Fitting a minibinder to a HIRAN domain protein

How can a small helical protein hold a surface where greasy side chains lie among charged ones, many of them on loops? Covering nonpolar groups is usually favorable, but taking a charge out of water is costly unless it finds a partner. That is the problem posed by this target, a HIRAN domain-containing protein from Candidatus Lokiarchaeota archaeon, for a binder of 91 residues.

Target sequence: MGSHNKGLLDVNEVYHTQIVGIYYTGNGYYIKGLPKKSQLDLVPEPENKYDDHAVKVMHEGKKLGYIPKGENRRIFKTIRESKVDVMCLLGKYRPSSSGSKYSSSDSFSPERADITIHTYTSKVEWRPVDFVPEDGMAF

Starting binder sequence: DRRMREVILALFHDPDDDPDDSIAAILRYAAKLSFEEKKRLFREMGRVIAELKEEIRRLGKRAGKLRKILRSMERGRRRVREVVREEKRRR

Folding the sequences together gives this model.
């Protein structure tokens, strides 16, 4: 289940969720090899016959999976209908549970990957500093 | 640059993250930038740092005021305890 909170700097909201459907893409190993905080692409898929609010998660042209159906409506609308900037960052990759090649587990959990979705509004910005300290400008 | 600012804030937003992950991420972002864009990124990080320092200062000032109030209130409560104890002795 995703969660939503204010970012530390109070200029953004951060939504914690996961990539689902990874196994159908065949790209689980690609995701496992990506560094944490890799920037991912969120791509609305309104032509999806079974979910007209589907949001694909992509990286450099590779399909990684989807935002969970129960969580995608707001994200879909934010991307499609809003002028607010959105950024998606990769978190922890979670392999399938139980690890056994030959058995189903009673607690089977399909592979997933944690992500954070950052939304920025022009309405909630820090007050600009009137000056930049000299060491902030120096190389 | 609004986009650079957003990248900085997203990569460094969580105090519980391993800072090495955040640093590696900003360096990967920078590697895709021209030399002039790298200089702009450096300057924008300086702006965000300055803004964070100012926010920390404001919060510290407020915390200092609250600590003064707390100290006074604790002293006052000790004095009330003395009153209650004195009245209890007289009963």
């Amino acid at each position: 289940m995703g969660s939503h909170n204010k970012g530390l700097l109070d200029v953004n909201e951060v939504y914690h969720t996961q990539i689902v459907g990874i196994y159908y893409t065949g790209n689980g190993y690609y995701i496992k090899g990506l560094p944490k905080k890799s920037q991912l692409d969120l791509v609305p898929e309104p032509e999806n016959k079974y979910d007209d609010h589907a949001v694909k998660v992509m990286h450099e042209g590779k399909k990684l999976g989807y935002i969970p159906k129960g969580e995608n409506r707001r994200i879909f609308k934010t991307i499609r209908e809003s002028k607010v900037d959105v950024m998606c960052l990769l978190g922890k990759y979670r392999p399938s549970s139980s690890g056994s090649k030959y058995s189903s587990s009673d607690s089977f959990s399909p592979e997933r990957a944690d992500i954070t979705i950052h939304t920025y509004t022009s309405k909630v910005e820090w007050r600009p500093v009137d000056f930049v300290p000299e060491d902030g400008m120096a190389f | 640059d609004r986009r650079m600012r957003e990248v900085i804030l997203a990569l460094f937003h969580d105090p519980d993250d391993d800072p090495d992950d955040s640093i590696a991420a900003i360096l990967r972002y920078a590697a895709k930038l021209s030399f002039e864009e790298k200089k702009r990124l450096f300057r924008e990080m300086g702006r965000v740092i300055a803004e964070l320092k100012e926010e920390i200062r404001r919060l510290g000032k407020r915390a200092g005021k609250l600590r003064k109030i707390l100290r006074s209130m604790e002293r006052g409560r000790r004095r009330v305890r003395e009153v209650v104890r004195e009245e209890k002795r007289r009963r």

Nothing here is measured in a laboratory: structures and outcomes alike come from computer prediction. Each mutant is compared with the parent, the best design up to that point. Changes are always made in the binder, and the residues they touch belong to the target.

1. What happens when Leu11 to Asn is combined with Glu51 to Thr? Leu11, in helix 1, rests against the target's Lys37 and Leu89 and makes a backbone hydrogen bond to Lys37; Glu51, in helix 3, touches Val129. Prediction: The mutant ranks about level, and the parent stays. Asn11 keeps the hydrogen bond but gives up the packing, while Thr51 meets the target's Leu9 and Trp126. A loss at one position may offset a gain at the other.

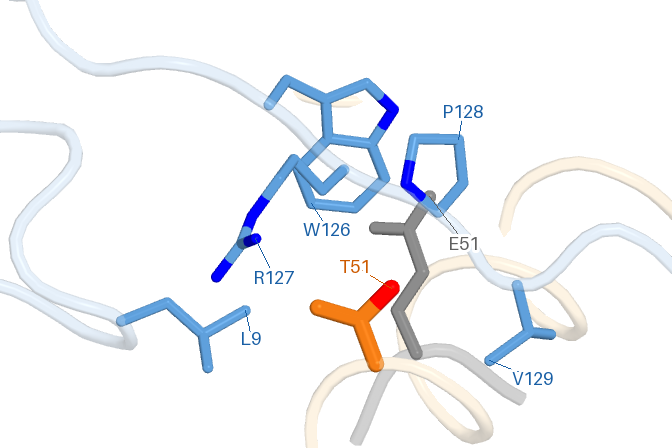
Glu51 to Thr near Leu9, Trp126 and Val129, with the old side chain gray, the new one orange and target residues blue. In every panel, a dashed line is a polar contact in that particular model; the text counts only contacts that most of the models share.

2. How does the binder fare with Asp17 to Trp and Phe42 to Met? Asp17, in a loop, forms a salt bridge with the target's Lys37, and Phe42, in helix 3, lies against Ala138 and Phe139. Prediction: Binding is expected to be weaker, and no reliable bound arrangement emerges. Tryptophan cannot replace the charge pair and methionine lacks the flat ring, so either change could be responsible.

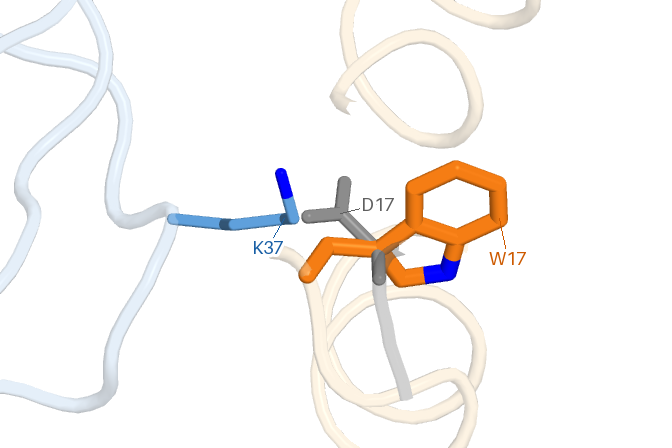
Asp17 to Trp beside the target's Lys37.

3. What follows from Arg5 to Met, Asp21 to Asn and Leu52 to Asn? Arg5 in helix 1 grazes the target's Val11, Asp21 in helix 2 touches Lys36, and Leu52 in helix 3 contacts Leu9. Prediction: This mutant ranks lower, with its placement uncertain. Removing a negative charge beside a lysine and making a greasy contact polar are both plausible costs, but they are not separated here.

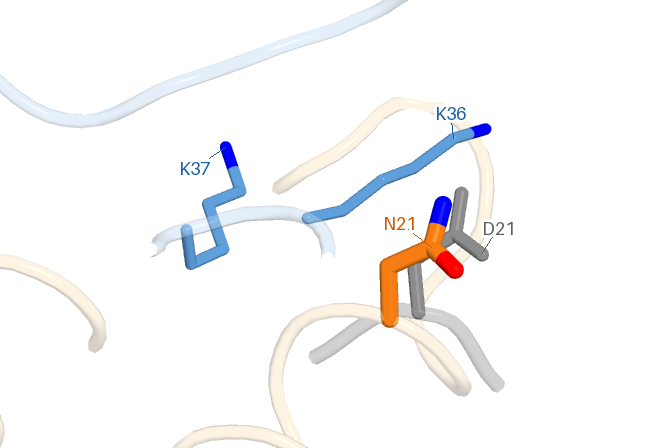
Asp21 to Asn near the target's Lys36 and Lys37.

4. What about Leu11 to Phe with Glu51 to Lys? The parent still has Leu11 against the target's Lys37 and Leu89, and Glu51 against Val129. Prediction: The pair is predicted to diminish binding, leaving no dependable model of the complex. A rigid ring may fit poorly where leucine sits, although the lysine could also contribute.

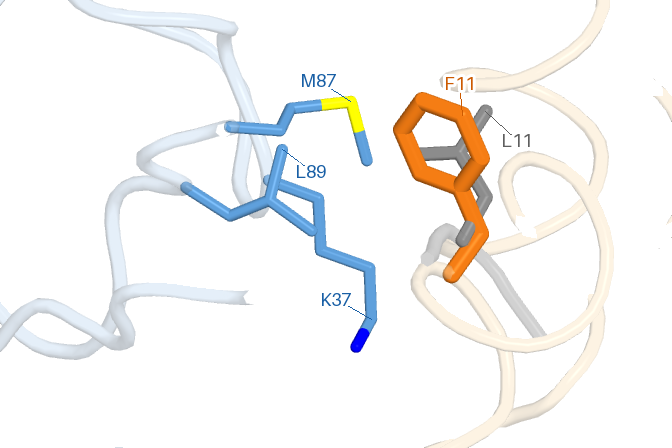
Leu11 to Phe among the target's Lys37, Met87 and Leu89.

5. What is the effect of Tyr29 to Asn, Ala50 to Met and Glu51 to Tyr? Tyr29 in helix 2 only brushes the target's Gln39, while in helix 3 Ala50 touches Pro133 and Glu51 touches Val129. Prediction: Predicted binding is much stronger, and this mutant becomes the parent. The binder shifts position. Tyr51 lies against the target's Trp126 and hydrogen-bonds to its backbone, Asn29 still only brushes Gln39, and Met50 has no lasting contact. The binder's Arg5 also reaches Trp126, and its Asp21 and Lys32 form salt bridges with Lys36 and Glu60. Covering the tryptophan's broad ring may help, but the credit belongs to the changes together.

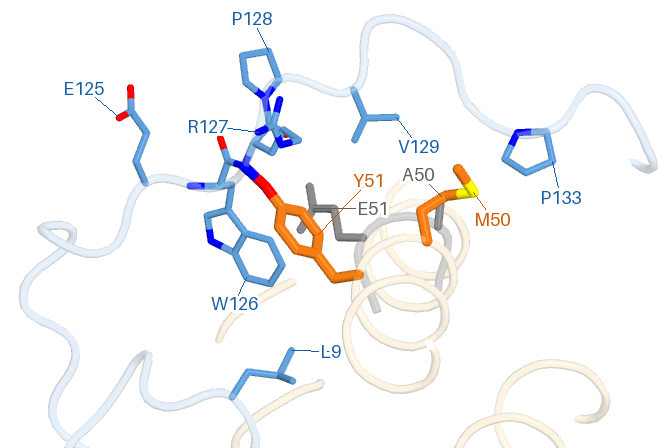
Glu51 to Tyr and Ala50 to Met near the target's Trp126, Val129 and Pro133.

6. Where do Glu6 to Tyr and Lys32 to Pro lead? Glu6, in helix 1, touches the target's Tyr120 and makes a backbone hydrogen bond to it, close to the negative Asp85. Lys32, in a loop, pairs with Glu60. Prediction: The mutant ranks higher and takes over as parent. Tyr6 keeps the hydrogen bond and spreads across Asp85, Met87 and Tyr120. Pro32 makes no regular target contact, and the binder's Val48 now meets Trp126. Replacing a repelling charge with a ring is an attractive explanation, though the proline may play a part.

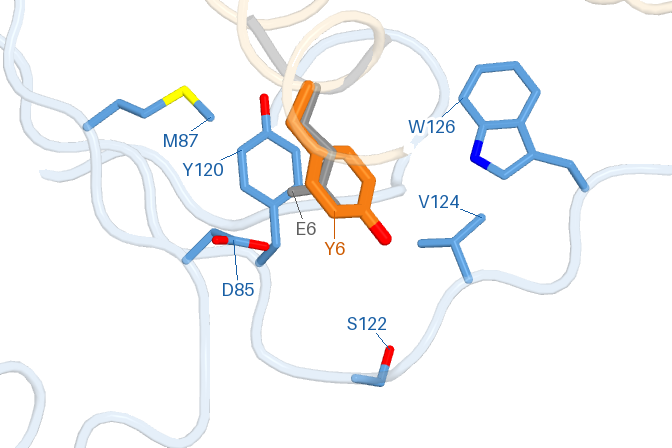
Glu6 to Tyr near the target's Asp85, Met87 and Tyr120.

7. What does Asp17 to Arg do alone? The loop aspartate is still in its salt bridge with the target's Lys37. Prediction: The mutant is expected to be a much weaker binder, and it cannot be placed with confidence. Arginine probably turns attraction into repulsion. Together with the earlier tryptophan mutant, this suggests that Lys37 prefers an acidic partner here.

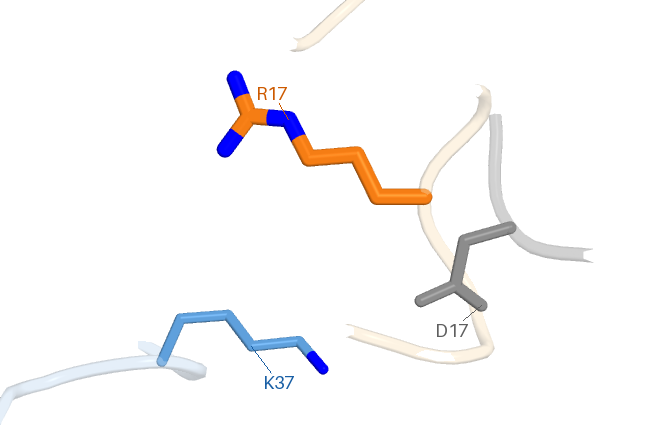
Asp17 to Arg beside the target's Lys37.

8. How does helix 1 respond to Arg3 to Ala and Phe12 to Ile? Arg3 leans on the target's Met87, and Phe12 makes only glancing contact with Leu8. Prediction: The mutant ranks far worse and has no trustworthy bound position. Alanine removes the long chain that reaches Met87, while losing the phenylalanine might disturb the binder's own packing. The cause remains open.

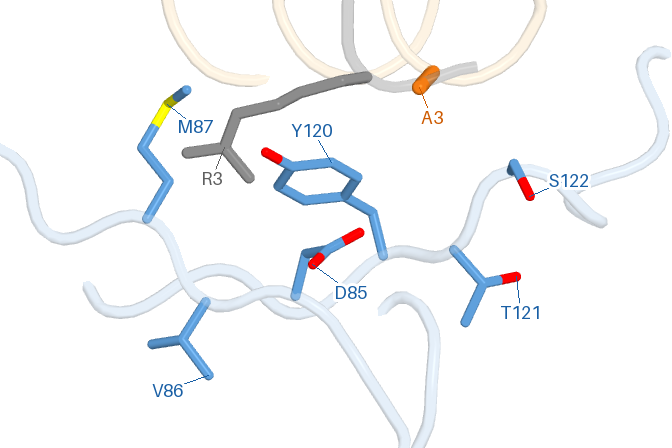
Arg3 to Ala near the target's Asp85, Met87 and Tyr120.

9. Does Val7 to Thr make a difference? Val7, in helix 1, sits against the target's Met87. Prediction: Predicted binding is essentially unchanged, so the parent is kept. Thr7 still touches Met87, although the binder's Ser22 loses a hydrogen bond to Lys37 and its Ile69 leaves Leu8. Threonine has nearly valine's shape, which may matter more here than being wholly nonpolar.

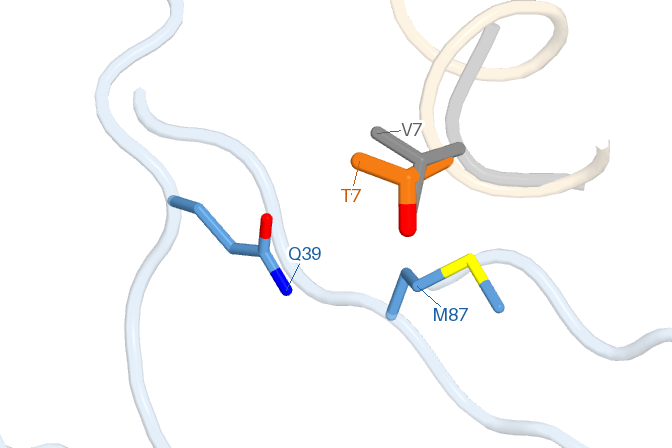
Val7 to Thr near the target's Gln39 and Met87.

10. What comes of Arg3 to Ile, Ala10 to Phe and Arg28 to Met? In helix 1, Arg3 touches the target's Met87, and Ala10 lies against His118 with a backbone hydrogen bond to Tyr120. In helix 2, Arg28 contacts Pro35 and hydrogen-bonds to the backbone of Lys36. Prediction: These changes are predicted to diminish binding greatly. The binder moves, Ile3 and Phe10 find no stable contacts, and Met28 retains only Pro35. A large ring in alanine's place may push helix 1 away, and methionine cannot donate arginine's hydrogen bond, but neither effect is isolated.

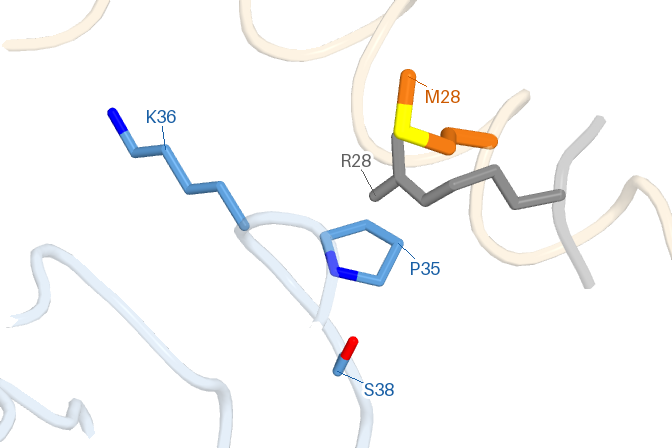
Arg28 to Met near the target's Pro35, Lys36 and Ser38.

11. How does Tyr51 to Arg compare? This helix 3 tyrosine now lies against the target's Leu9 and Trp126. Prediction: The mutant is expected to be a stronger binder and is carried forward. Arg51 stays on Trp126. Elsewhere, the binder's Ala25 regains Lys37 and its Asn29 hydrogen-bonds to Gln39, while some contacts lapse, including the salt bridge from Asp21 to Lys36. Arginine's flat, positive tip may suit the tryptophan ring. Charge alone may not suffice, since the mutant with lysine here ranks lower, though it also carries Phe11.

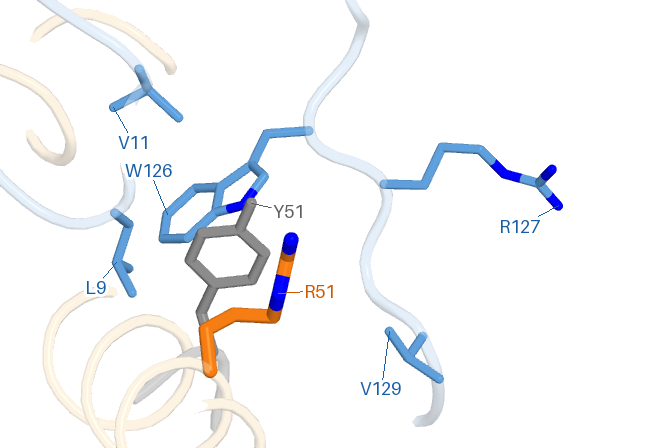
Tyr51 to Arg near the target's Leu9, Val11 and Trp126.

12. What results from Leu11 to Asp, Arg51 to Val and Arg81 to Ile? Leu11 contacts the target's Lys37 and Leu89, Arg51 covers Trp126, and Arg81 in helix 4 skims Ala138 and Phe139. Prediction: The mutant ranks far lower, with no convincing bound structure. Aspartate would bring a charge up against Leu89, and valine may be too short to cover Trp126. Any of the changes could contribute.

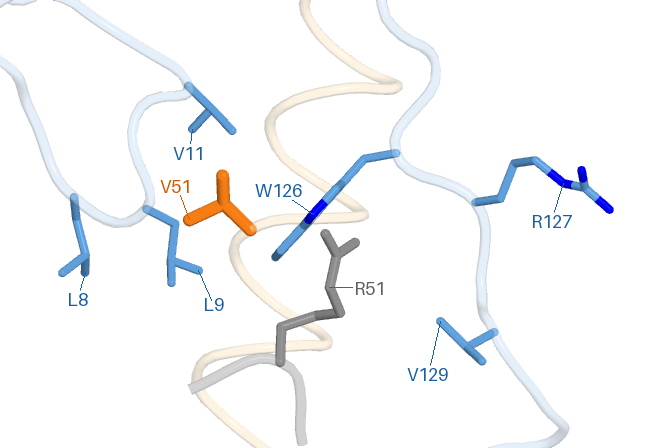
Arg51 to Val, laid onto the parent's pose, near the target's Leu9, Trp126 and Val129.

13. What if the only change is Leu9 to Glu? The binder's Leu9, in helix 1, nestles against the target's Leu8 and Tyr120. Prediction: Predicted binding is far weaker, and the binder's position becomes uncertain. The likely reason is that a carboxylate among these largely nonpolar neighbors would give up water without gaining a positive partner.

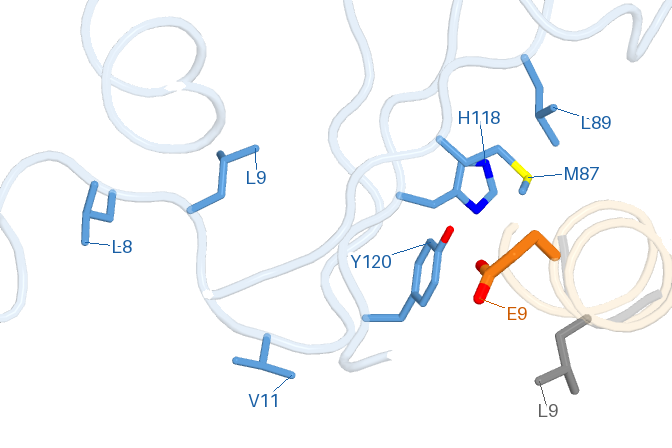
The binder's Leu9 to Glu near the target's Leu8, Val11 and Tyr120.

14. What is the outcome of Ile69 to Val? Ile69, in helix 4, touches the target's Leu8, and valine is one carbon smaller. Prediction: The mutant ranks much worse. Val69 still touches Leu8, so the contacts do not explain a drop this large. Looser packing within the binder is one possibility.

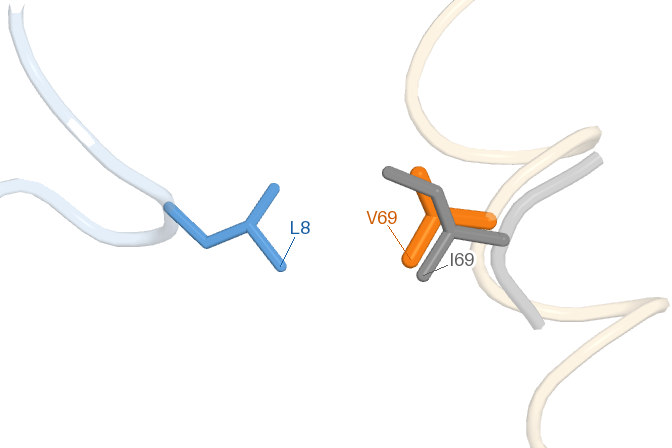
Ile69 to Val beside the target's Leu8.

15. How does Ala25 to Asp play out? Ala25, in helix 2, lies against the target's Lys37. Prediction: The change is predicted to diminish binding sharply, and no reliable complex is found. A nearby lysine does not guarantee a salt bridge. Alanine may fit against the hydrocarbon part of Lys37, where a larger, charged group would be crowded and poorly hydrated.

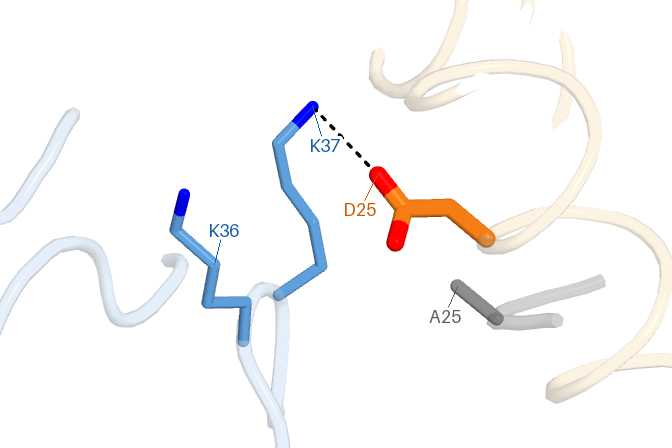
Ala25 to Asp near the target's Lys36 and Lys37.

16. What does Arg43 to Asn bring? In the parent, this helix 3 arginine forms a salt bridge with the target's Glu134. Prediction: The mutant ranks better and becomes the parent. Asn43 has no persistent target contact, so the contacts do not account for the gain. The salt bridge is evidently dispensable in the model, perhaps because an exposed charge pair offers little over hydration.

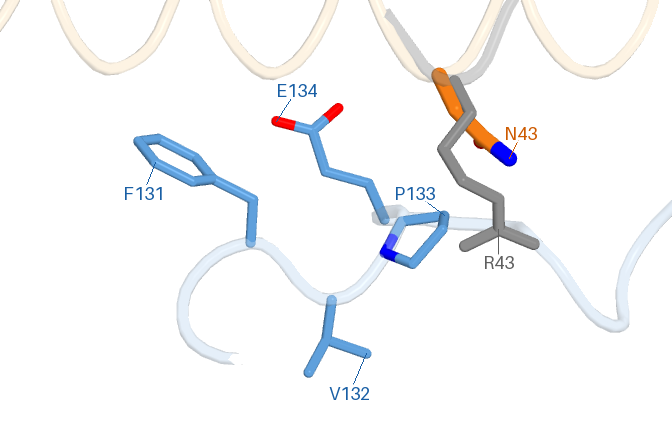
Arg43 to Asn near the target's Phe131, Pro133 and Glu134.

17. And what of Asn43 to Pro? The asparagine sits within helix 3 without regularly touching the target. Prediction: Binding is expected to be much weaker. Pro43 makes no lasting contact either, but the binder shifts: its Arg5 leaves Trp126, and its Tyr6 loses Asp85 and the hydrogen bond to Tyr120. Unlike arginine and asparagine, proline lacks the backbone NH that a helix uses, so a distortion probably spreads to the interface.

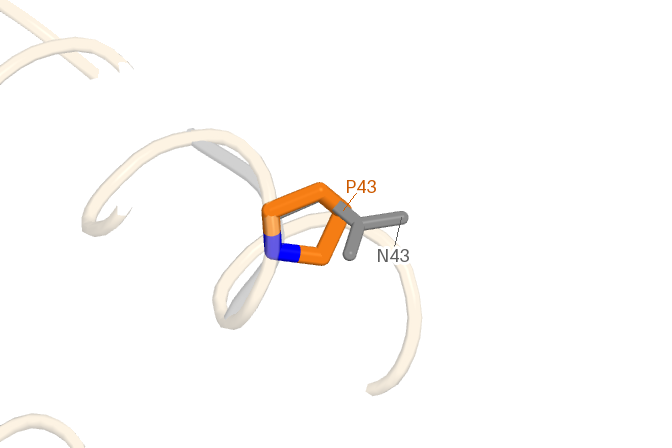
Asn43 to Pro, with the old binder laid onto the new pose and no target residue close enough to draw.

18. How do Tyr6 to Arg, Asn43 to Arg and Leu52 to Ile act together? Tyr6 contacts the target's Asp85 and Tyr120, Asn43 has no regular partner, and Leu52 lies against the target's Leu8 and Leu9. Prediction: The mutant ranks far lower and cannot be positioned reliably, so the parent stands. Restoring Arg43 undoes an earlier gain, while losing the tyrosine ring or moving leucine's branch point may add to the cost.

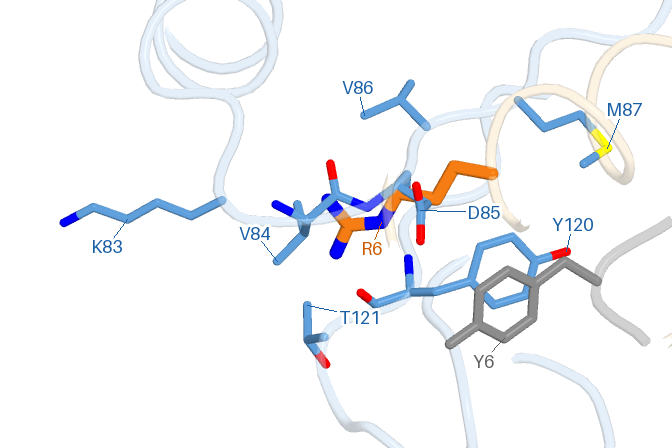
Tyr6 to Arg, laid onto the parent's pose, near the target's Asp85, Met87 and Tyr120.

The best design overall is mutant 16, which ranks far higher than the start and has a confidently predicted interface. It carries Glu6 to Tyr, Tyr29 to Asn, Lys32 to Pro, Arg43 to Asn, Ala50 to Met and Glu51 to Arg.

Final binder sequence: DRRMRYVILALFHDPDDDPDDSIAAILRNAAPLSFEEKKRLFNEMGRVIMRLKEEIRRLGKRAGKLRKILRSMERGRRRVREVVREEKRRR

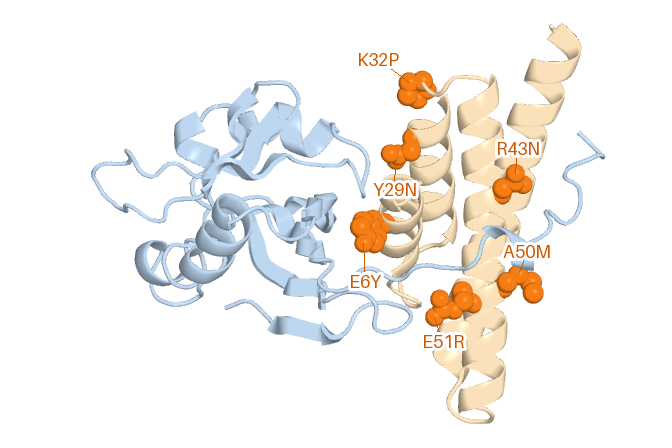
The whole final complex, with the target pale blue, the binder pale orange and side chains that differ from the start as orange spheres.

What, then, does this target want? The predictions favor nonpolar cover for its Leu8, Leu9 and Val11, shared among the binder's Leu9, Leu52 and Ile69. They favor arginine at binder position 51 against Trp126, with Arg5 and Val48 alongside. Near the target's Asp85 and Tyr120, the preferred design has tyrosine at position 6, although that change is never tested alone. Position 7 accepts valine or threonine against Met87, and the best design retains Ala10 against His118 and Leu11 against Leu89.

Around the target's Lys37, the predictions favor an acidic side chain at binder position 17 and a small nonpolar one at 25, while Arg28 and Asn29 supply hydrogen bonds to Lys36 and Gln39. They argue against an acid at binder positions 9 or 25, a positive charge at 17, shortening Ile69, and proline at 43, where asparagine is preferred despite making no lasting contact with the target.